Designing an antibody against Alba

The antibody Fv studied here covers a face of beta strands, along with nearby loops and part of a helix, on the DNA/RNA-binding protein Alba from Thermoplasma volcanium. This surface mixes exposed hydrophobic side chains with acidic and basic ones.

Target: MAEENIIFVGKKPTMNYVLAVVTQFNNNANKIIIKARGKTISKAVDVAEITRHKFIPDAKYEEIRLDTETLQGERGSSNVSSIEITLSR

Starting antibody: VH: QITLKESGPTLVKPTQTLTLTCTFSGFSLSINADGVSWIRQPPGKALEWLASIEPDDDKFNNPSLKSRLTVTKDTSKNQVVLTMTNMDPVDTATYYCARLAHARGNIKFLDVWGQGTLVTVSS VL: DIQMTQSPSSLSTSVGDRVTITCRASQGIKNKLAWYQQKPGKAPKLLIYAASKLQSGVASRFSGSGSGTDFTFTISSLQPEDVATYFCQQSYSSLFTFGQGTKLEIK

This is the structural model for those sequences.
Amino acid sequence: MAEENIIFVGKKPTMNYVLAVVTQFNNNANKIIIKARGKTISKAVDVAEITRHKFIPDAKYEEIRLDTETLQGERGSSNVSSIEITLSR
Amino acid sequence: QITLKESGPTLVKPTQTLTLTCTFSGFSLSINADGVSWIRQPPGKALEWLASIEPDDDKFNNPSLKSRLTVTKDTSKNQVVLTMTNMDPVDTATYYCARLAHARGNIKFLDVWGQGTLVTVSS
Amino acid sequence: DIQMTQSPSSLSTSVGDRVTITCRASQGIKNKLAWYQQKPGKAPKLLIYAASKLQSGVASRFSGSGSGTDFTFTISSLQPEDVATYFCQQSYSSLFTFGQGTKLEIK
Repeated sequence: MAEENIIFVGKKPTMNYVLAVVTQFNNNANKIIIKARGKTISKAVDVAEITRHKFIPDAKYEEIRLDTETLQGERGSSNVSSIEITLSR
Repeated sequence: QITLKESGPTLVKPTQTLTLTCTFSGFSLSINADGVSWIRQPPGKALEWLASIEPDDDKFNNPSLKSRLTVTKDTSKNQVVLTMTNMDPVDTATYYCARLAHARGNIKFLDVWGQGTLVTVSS
Repeated sequence: DIQMTQSPSSLSTSVGDRVTITCRASQGIKNKLAWYQQKPGKAPKLLIYAASKLQSGVASRFSGSGSGTDFTFTISSLQPEDVATYFCQQSYSSLFTFGQGTKLEIK
């Protein structure tokens, strides 16, 4: 099983994703990857910043990746920006 | 221990709708990055991806089949359902569900597969 | 669609031989390629992801390399249990596509 813990940020309230990230750190995760696509990218940044400021103050940004994904959604093909924010402590 | 199992009818008549259920354990579709994909393989032929579903209800469909496919999930039951309309004898295949796993760098792969179920479309 | 072309279509070699299978993508896919093994009557099994990363629990005789359009899968020393069909699969787009397969036989 892969060791990477990836949280996809989507339509749920921001705090749902913050609590998921915090729970992973509290369960002895060393790294968490916060991933988002398109309009939820700003929310992923909020999740990372809230986690660092309010819950896991020793978390550090290890890596931020920006990319493009080609997705075959129900309404056809589209290119969408994506972000992966890796927090570690 | 991650497992997936396909269930549903093994014989379908032309024009009927096929409904297959993937029941899985050892992972969740709630908030982590895991998803489920449906793949089919006609006897003696190549694998063909059909559809995928991810935790935030992101759905991806093979465009050659898009009007015929619906994928839905019930996260409380750890189930994903594939519906495929207007079945034809050329749709005879083994149907698999698999865990869609993710790694850093937008890497995706199918790391655990169900055993598959043969669906025959015949009069 | 991104087409994946495997070579050869079939291969017959001896136990202990080095086996090489190639996969070519119709466009650049970076390293977003996986290799699967499918034994007769069984579901596919993931061997390699991200072109070169060995899946947990997979024997070290299996390896992969390549990026862009040209990829290679290698078995360093063929074992009897490696009789199977091997497939590559791209995940560069969410429209996953598979190679047509390479049937590997002994002798």

Every structure and binding verdict here is computed, not measured. Numbering runs sequentially along each chain, and three-letter residue names without a chain label belong to the target. Each trial modifies, and is compared with, the best design so far.

Trial 1 changes heavy-chain asparagine 32 to leucine, phenylalanine 60 to glutamine and asparagine 106 to lysine, plus light-chain serine 94 to phenylalanine. Heavy-chain Asn106 hydrogen-bonds to Lys35, Asp67 and Ser82, while heavy-chain Phe60 and light-chain Ser94 rest against Leu71. Do these substitutions sacrifice binding strength?

Prediction: Yes, severely. No reliable pose emerges, so contacts cannot identify the cause.

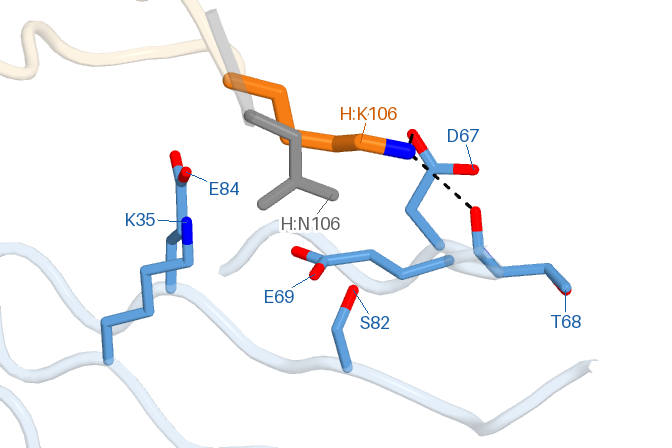
Heavy-chain asparagine 106 (gray) to lysine (orange), with target Lys35, Asp67 and Ser82 (blue). Throughout, dashed lines are the polar contacts of just the one model drawn; the text counts only contacts that most of the models share.

Trial 2 changes heavy-chain alanine 103 to lysine, arginine 104 to asparagine and glycine 105 to glutamine. The arginine forms salt bridges with Glu62 and Glu63. Does binding get worse or better?

Prediction: Worse, most likely. The asparagine keeps contact with Ile33 but loses both bridges, which may contribute.

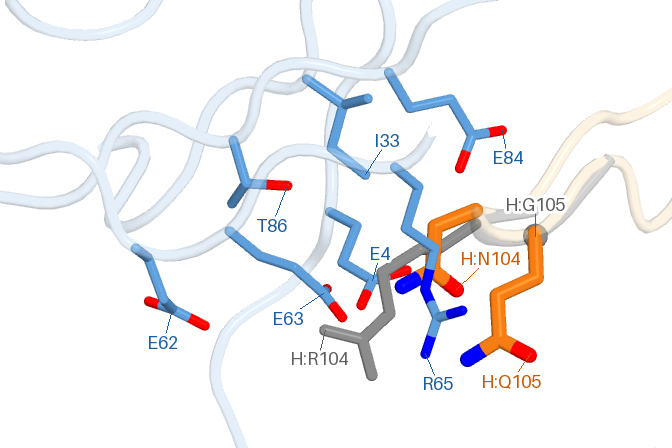
Heavy-chain arginine 104 to asparagine and glycine 105 to glutamine, near Glu63 and Arg65.

Trial 3 changes heavy-chain isoleucine 31 to alanine, alanine 103 to arginine, arginine 104 to alanine and lysine 108 to methionine. The isoleucine lies against Lys12, Tyr17 and Ala20, and the lysine pairs with Glu69. Is this likely to harm binding?

Prediction: No, likely neutral, despite lost packing and salt bridges. The new arginine, against Glu4, may compensate.

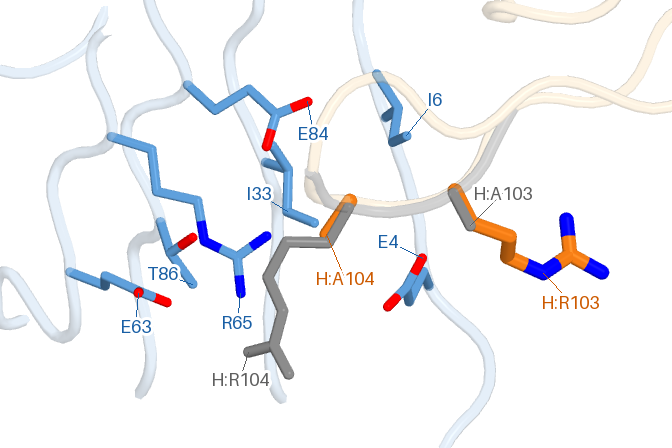
Heavy-chain arginine 104 to alanine and alanine 103 to arginine, near Glu4 and Glu63.

Trial 4 changes heavy-chain alanine 33 to serine, alanine 103 to glycine, lysine 108 to arginine and aspartate 111 to glycine. Heavy-chain Ala33 touches Ile6 and Phe8. Is strength sacrificed?

Prediction: No, it is preserved. The serine and arginine repeat their predecessors' contacts, probably explaining the tolerance.

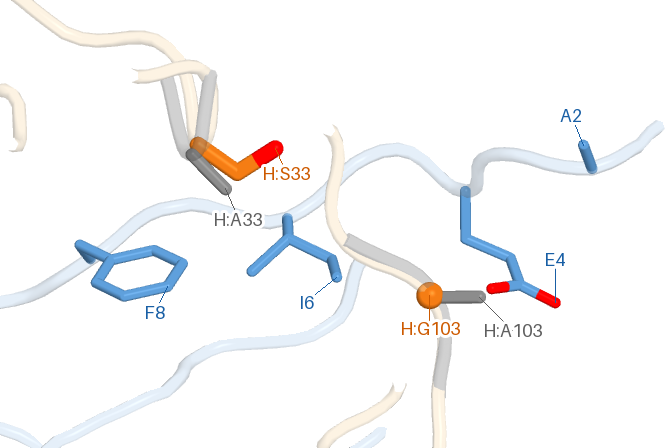
Heavy-chain alanine 33 to serine and alanine 103 to glycine, near Ile6 and Phe8.

Trial 5 changes heavy-chain alanine 33 to asparagine, alanine 103 to leucine and glycine 105 to threonine. The glycine's backbone bonds to Glu84. Does binding weaken or improve?

Prediction: Most likely neither. That bond survives, and the leucine reaches Ala2, Glu3 and Glu4 without net benefit.

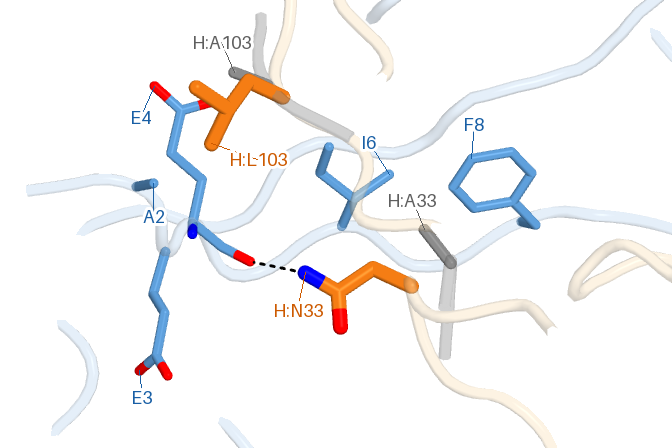
Heavy-chain alanine 33 to asparagine and alanine 103 to leucine, near Glu4 and Ile6.

Trial 6 changes heavy-chain isoleucine 31 to aspartate, asparagine 32 to aspartate and alanine 103 to serine. Only the isoleucine, against the helix, makes substantial contact. Is harm likely?

Prediction: No, likely neutral. Heavy-chain Asp31 pairs with Lys12, perhaps offsetting lost hydrophobic contact.

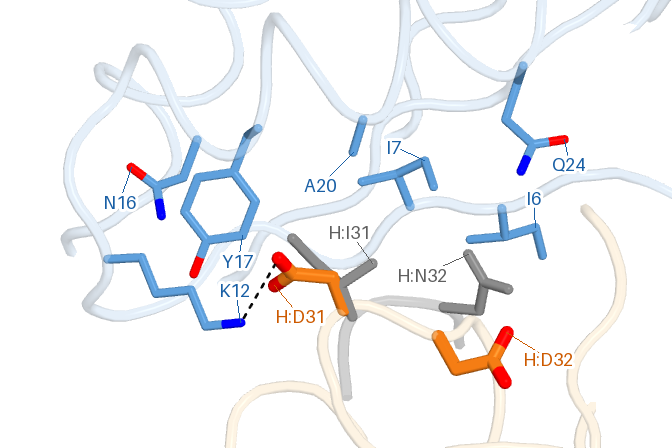
Heavy-chain isoleucine 31 and asparagine 32 to aspartate, near Lys12 and Tyr17.

Trial 7 changes only heavy-chain alanine 33 to serine, where the backbone bonds to Ile6. Does this cost binding strength?

Prediction: No, strength holds. Serine keeps the bond and the packing, suggesting room for a hydroxyl. The starting antibody remains the best design so far.

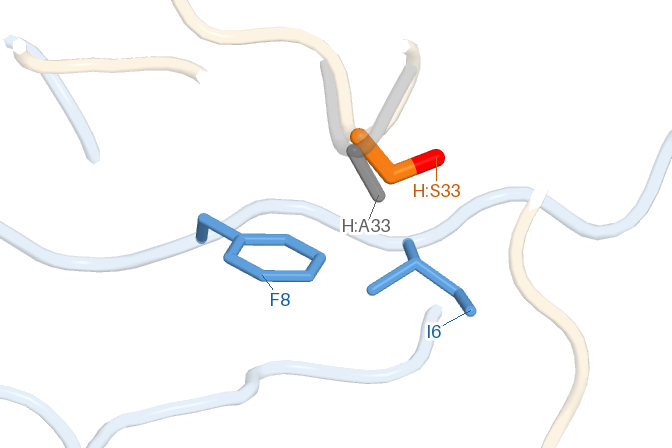
Heavy-chain alanine 33 to serine, beside Ile6 and Phe8.

Trial 8 changes heavy-chain serine 30 to aspartate, lysine 59 to isoleucine and alanine 103 to leucine. The serine grazes Lys12, the lysine pairs with Glu74, and the alanine brushes Glu4. Is binding worse or better?

Prediction: Better, most likely, and all three carry forward. The aspartate forms a salt bridge with Lys12 and the leucine covers Ala2 through Glu4, while the Glu74 bridge disappears. The gains may outweigh that loss, but no single substitution can be credited.

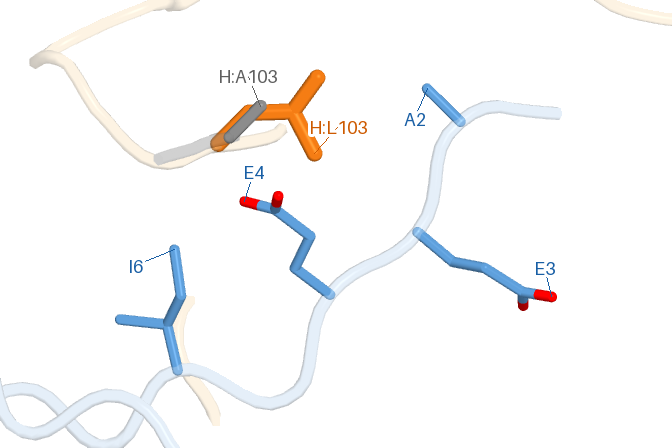
Heavy-chain alanine 103 to leucine, beside Ala2, Glu3 and Glu4.

Trial 9 changes heavy-chain aspartate 56 to methionine and asparagine 106 to arginine, plus light-chain glutamine 55 to methionine. The aspartate pairs with Arg37, and the asparagine bonds across the strands. Is this likely to be harmful?

Prediction: Yes, likely very harmful. The pose is too uncertain to interpret, though disturbing two polar sites is a plausible cause.

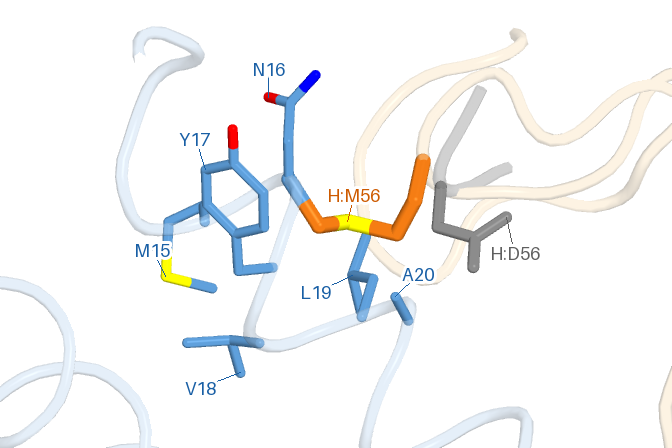
Heavy-chain aspartate 56 to methionine, with the old binder overlaid on the new pose, near Asn16 and Tyr17.

Trial 10 changes heavy-chain asparagine 32 to glycine. The asparagine only skims Ile6 and Gln24. Does removing its side chain sacrifice strength?

Prediction: No, strength improves, and the glycine is kept. It forms a backbone-to-backbone hydrogen bond with Phe8, probably because the loop can settle against the strand.

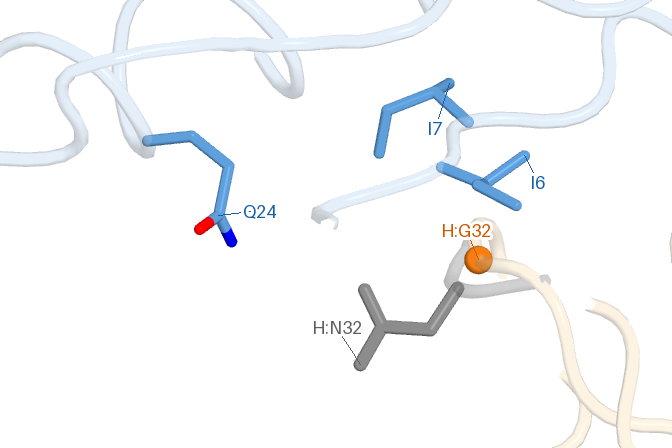
Heavy-chain asparagine 32 to glycine, near Ile6, Ile7 and Gln24.

Trial 11 changes heavy-chain glycine 32 to valine, aspartate 56 to tyrosine and phenylalanine 60 to tryptophan. These contact Phe8, Arg37 and Leu71, respectively. Does binding get worse or better?

Prediction: Far worse, most likely. The larger side chains find new packing, but the pose shifts, and the Phe8 backbone bond and two bridges to Arg37 vanish. Bulk seems a poor replacement for those polar contacts.

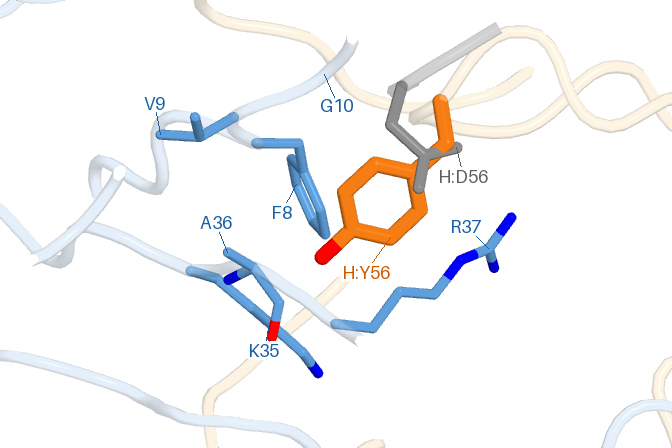
Heavy-chain aspartate 56 to tyrosine, near Phe8 and Arg37.

Trial 12 changes light-chain leucine 95 to serine. The leucine leans on Gln72. Is binding likely to suffer?

Prediction: No, the effect is likely neutral. Serine also touches Gln72, so a large hydrophobic group seems unnecessary.

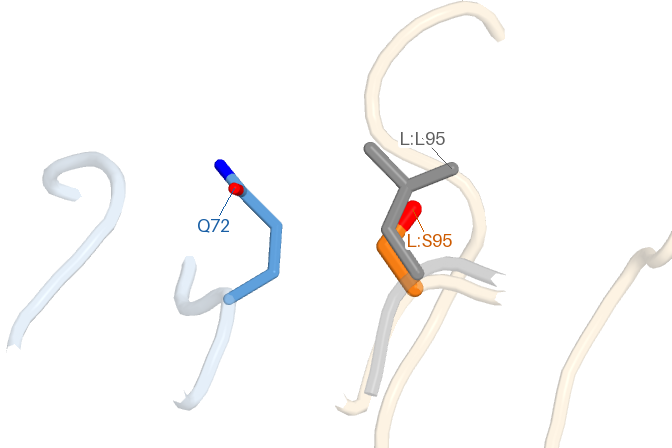
Light-chain leucine 95 to serine, beside Gln72.

Trial 13 changes heavy-chain aspartate 30 to tyrosine, isoleucine 31 to lysine and lysine 108 to histidine. The isoleucine nestles among Ile7, Lys12, Asn16, Tyr17 and Ala20, and heavy-chain Lys108 pairs with Glu69. Is strength sacrificed?

Prediction: Yes, greatly. The tyrosine contacts Lys12, but the new lysine leaves the helix patch and the Glu69 bridge breaks. Positive charge may be unwelcome near Lys12, though this trial does not isolate it.

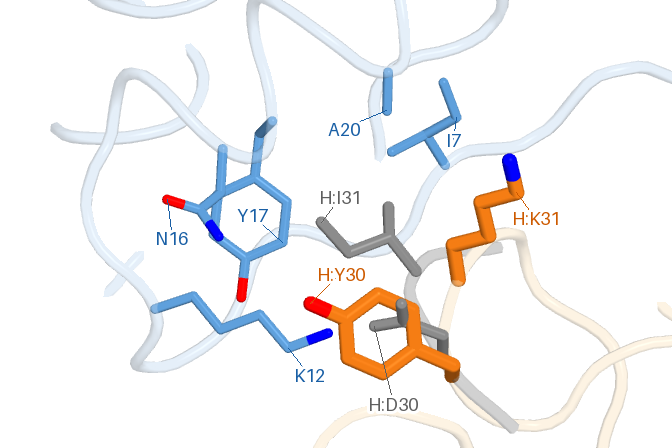
Heavy-chain isoleucine 31 to lysine and aspartate 30 to tyrosine, near Lys12 and Tyr17.

Trial 14 changes heavy-chain alanine 33 to asparagine and alanine 101 to valine, plus light-chain lysine 53 to serine and leucine 95 to alanine. The first touches Ile6 and Phe8, the last Gln72, and the others nothing consistently. Does binding weaken or improve?

Prediction: It most likely improves slightly, and all four carry forward. Heavy-chain Asn33 keeps only Ile6, while heavy-chain Phe60 gains Gln72. The contacts offer no clear explanation.

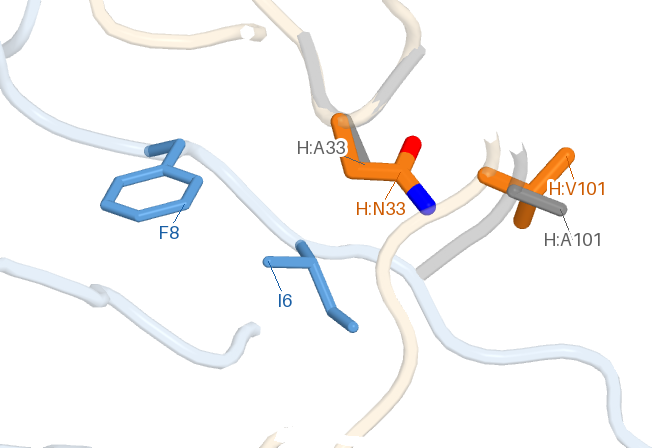
Heavy-chain alanine 33 to asparagine and alanine 101 to valine, with Ile6 and Phe8.

Trial 15 changes heavy-chain isoleucine 31 to asparagine, glycine 32 to tryptophan and arginine 104 to histidine, plus light-chain leucine 54 to methionine. The first three engage the helix, Phe8 and Glu63, respectively. Is this likely to hurt?

Prediction: Yes, likely harmful. Tryptophan keeps the Phe8 backbone bond and takes over much of the helix patch, but the asparagine makes no lasting contact and the Glu63 bridge is gone. Either loss could matter.

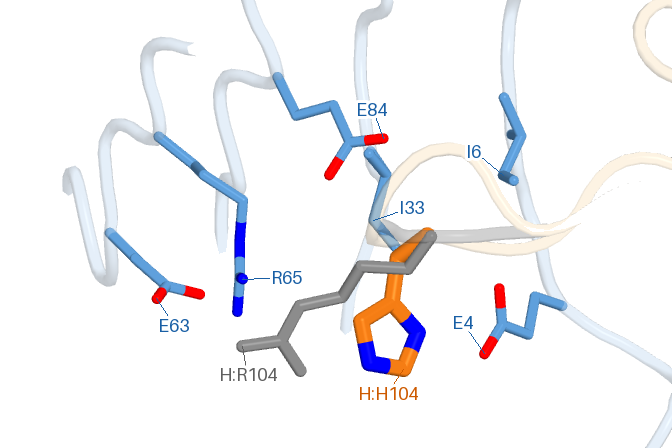
Heavy-chain arginine 104 to histidine, near Glu4, Ile33 and Glu63.

Trial 16 changes only heavy-chain isoleucine 31 to tyrosine, against Tyr17 and Ala20. Does this give up strength?

Prediction: No, strength is preserved. Tyrosine covers most of the same patch and hydrogen-bonds to Asn16, apparently an even trade. Isoleucine stays.

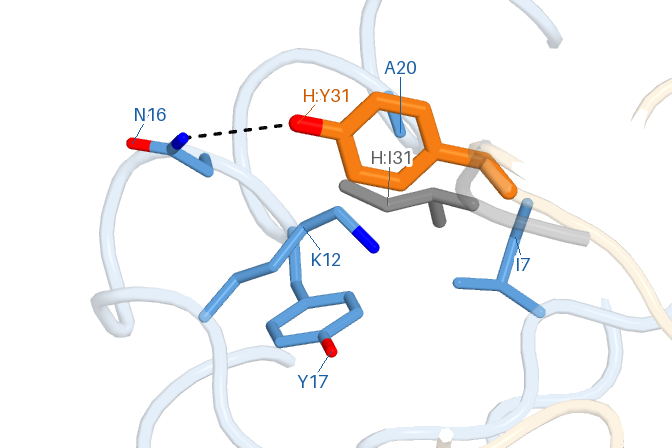
Heavy-chain isoleucine 31 to tyrosine, beside Asn16, Tyr17 and Ala20.

Trial 17 changes only heavy-chain asparagine 106 to arginine. The asparagine hydrogen-bonds to Lys35 and Ser82. Is binding worse or better?

Prediction: Worse, most likely. Arginine gains a salt bridge with Asp67 but loses both bonds. A short, neutral amide probably fits these mixed charges better, consistent with trials 1 and 9.

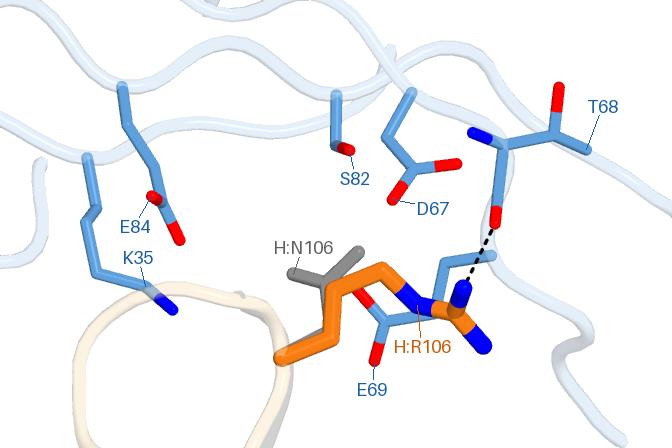
Heavy-chain asparagine 106 to arginine, near Lys35, Asp67 and Ser82.

Trial 18 changes heavy-chain glycine 32 to asparagine, and heavy-chain asparagine 33, valine 101 and leucine 103 to alanine. The glycine bonds to Phe8, and heavy-chain Asn33 touches Ile6. Are these reversions likely to harm binding?

Prediction: Yes, likely harmful. The Phe8 backbone bond disappears, which fits trial 10, although the other reversions may contribute.

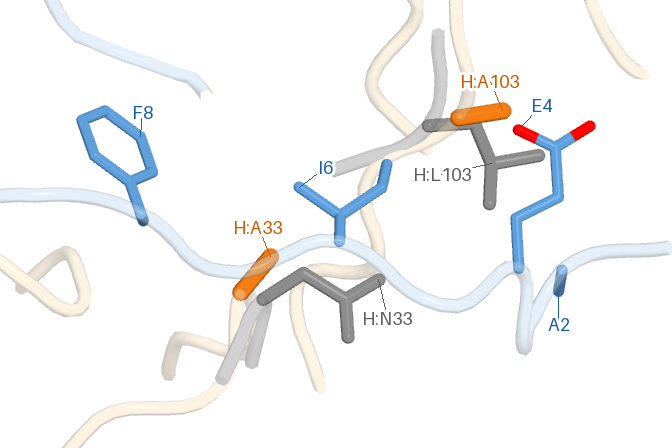
Heavy-chain leucine 103 and asparagine 33 to alanine, near Glu4, Ile6 and Phe8.

The overall best design comes from trial 14 and includes the substitutions of trials 8 and 10. Its interface is confidently modelled, and it is predicted to bind far better than the start.

Final antibody: VH: QITLKESGPTLVKPTQTLTLTCTFSGFSLDIGNDGVSWIRQPPGKALEWLASIEPDDDIFNNPSLKSRLTVTKDTSKNQVVLTMTNMDPVDTATYYCARLVHLRGNIKFLDVWGQGTLVTVSS VL: DIQMTQSPSSLSTSVGDRVTITCRASQGIKNKLAWYQQKPGKAPKLLIYAASSLQSGVASRFSGSGSGTDFTFTISSLQPEDVATYFCQQSYSSAFTFGQGTKLEIK

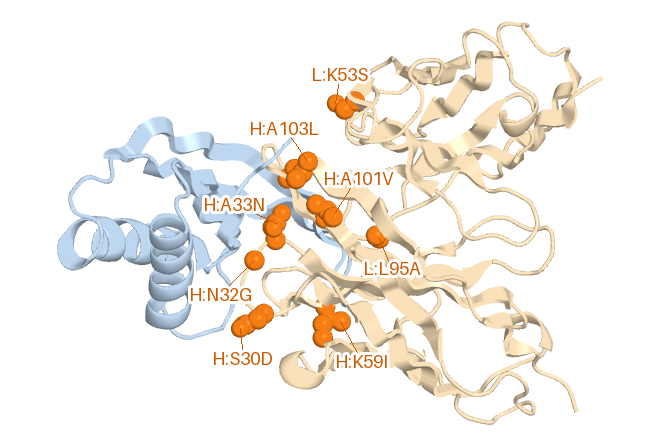
The final complex, with the target pale blue, the antibody pale orange and changed side chains as orange spheres.

On this target, the predictions most clearly favor glycine at heavy-chain 32, whose backbone meets Phe8, and asparagine at heavy-chain 106, which bonds to Lys35 and Ser82. Less directly, they support acidic residues at heavy-chain 54, 56 and 58 around Arg37. Isoleucine or tyrosine at heavy-chain 31 suits the helix patch, and arginine at heavy-chain 104 suits Glu63, although both positions tolerate alanine in one combination. Heavy-chain Phe60 and light-chain Ser94 hold the stretch from Thr70 to Gln72, while light-chain 95 can be small.

The predictions disfavor long basic side chains at heavy-chain 106. On evidence from combined substitutions only, they also discourage lysine or asparagine at heavy-chain 31 and bulky uncharged residues at heavy-chain 56. They reward a new contact only when it outweighs whatever it displaces.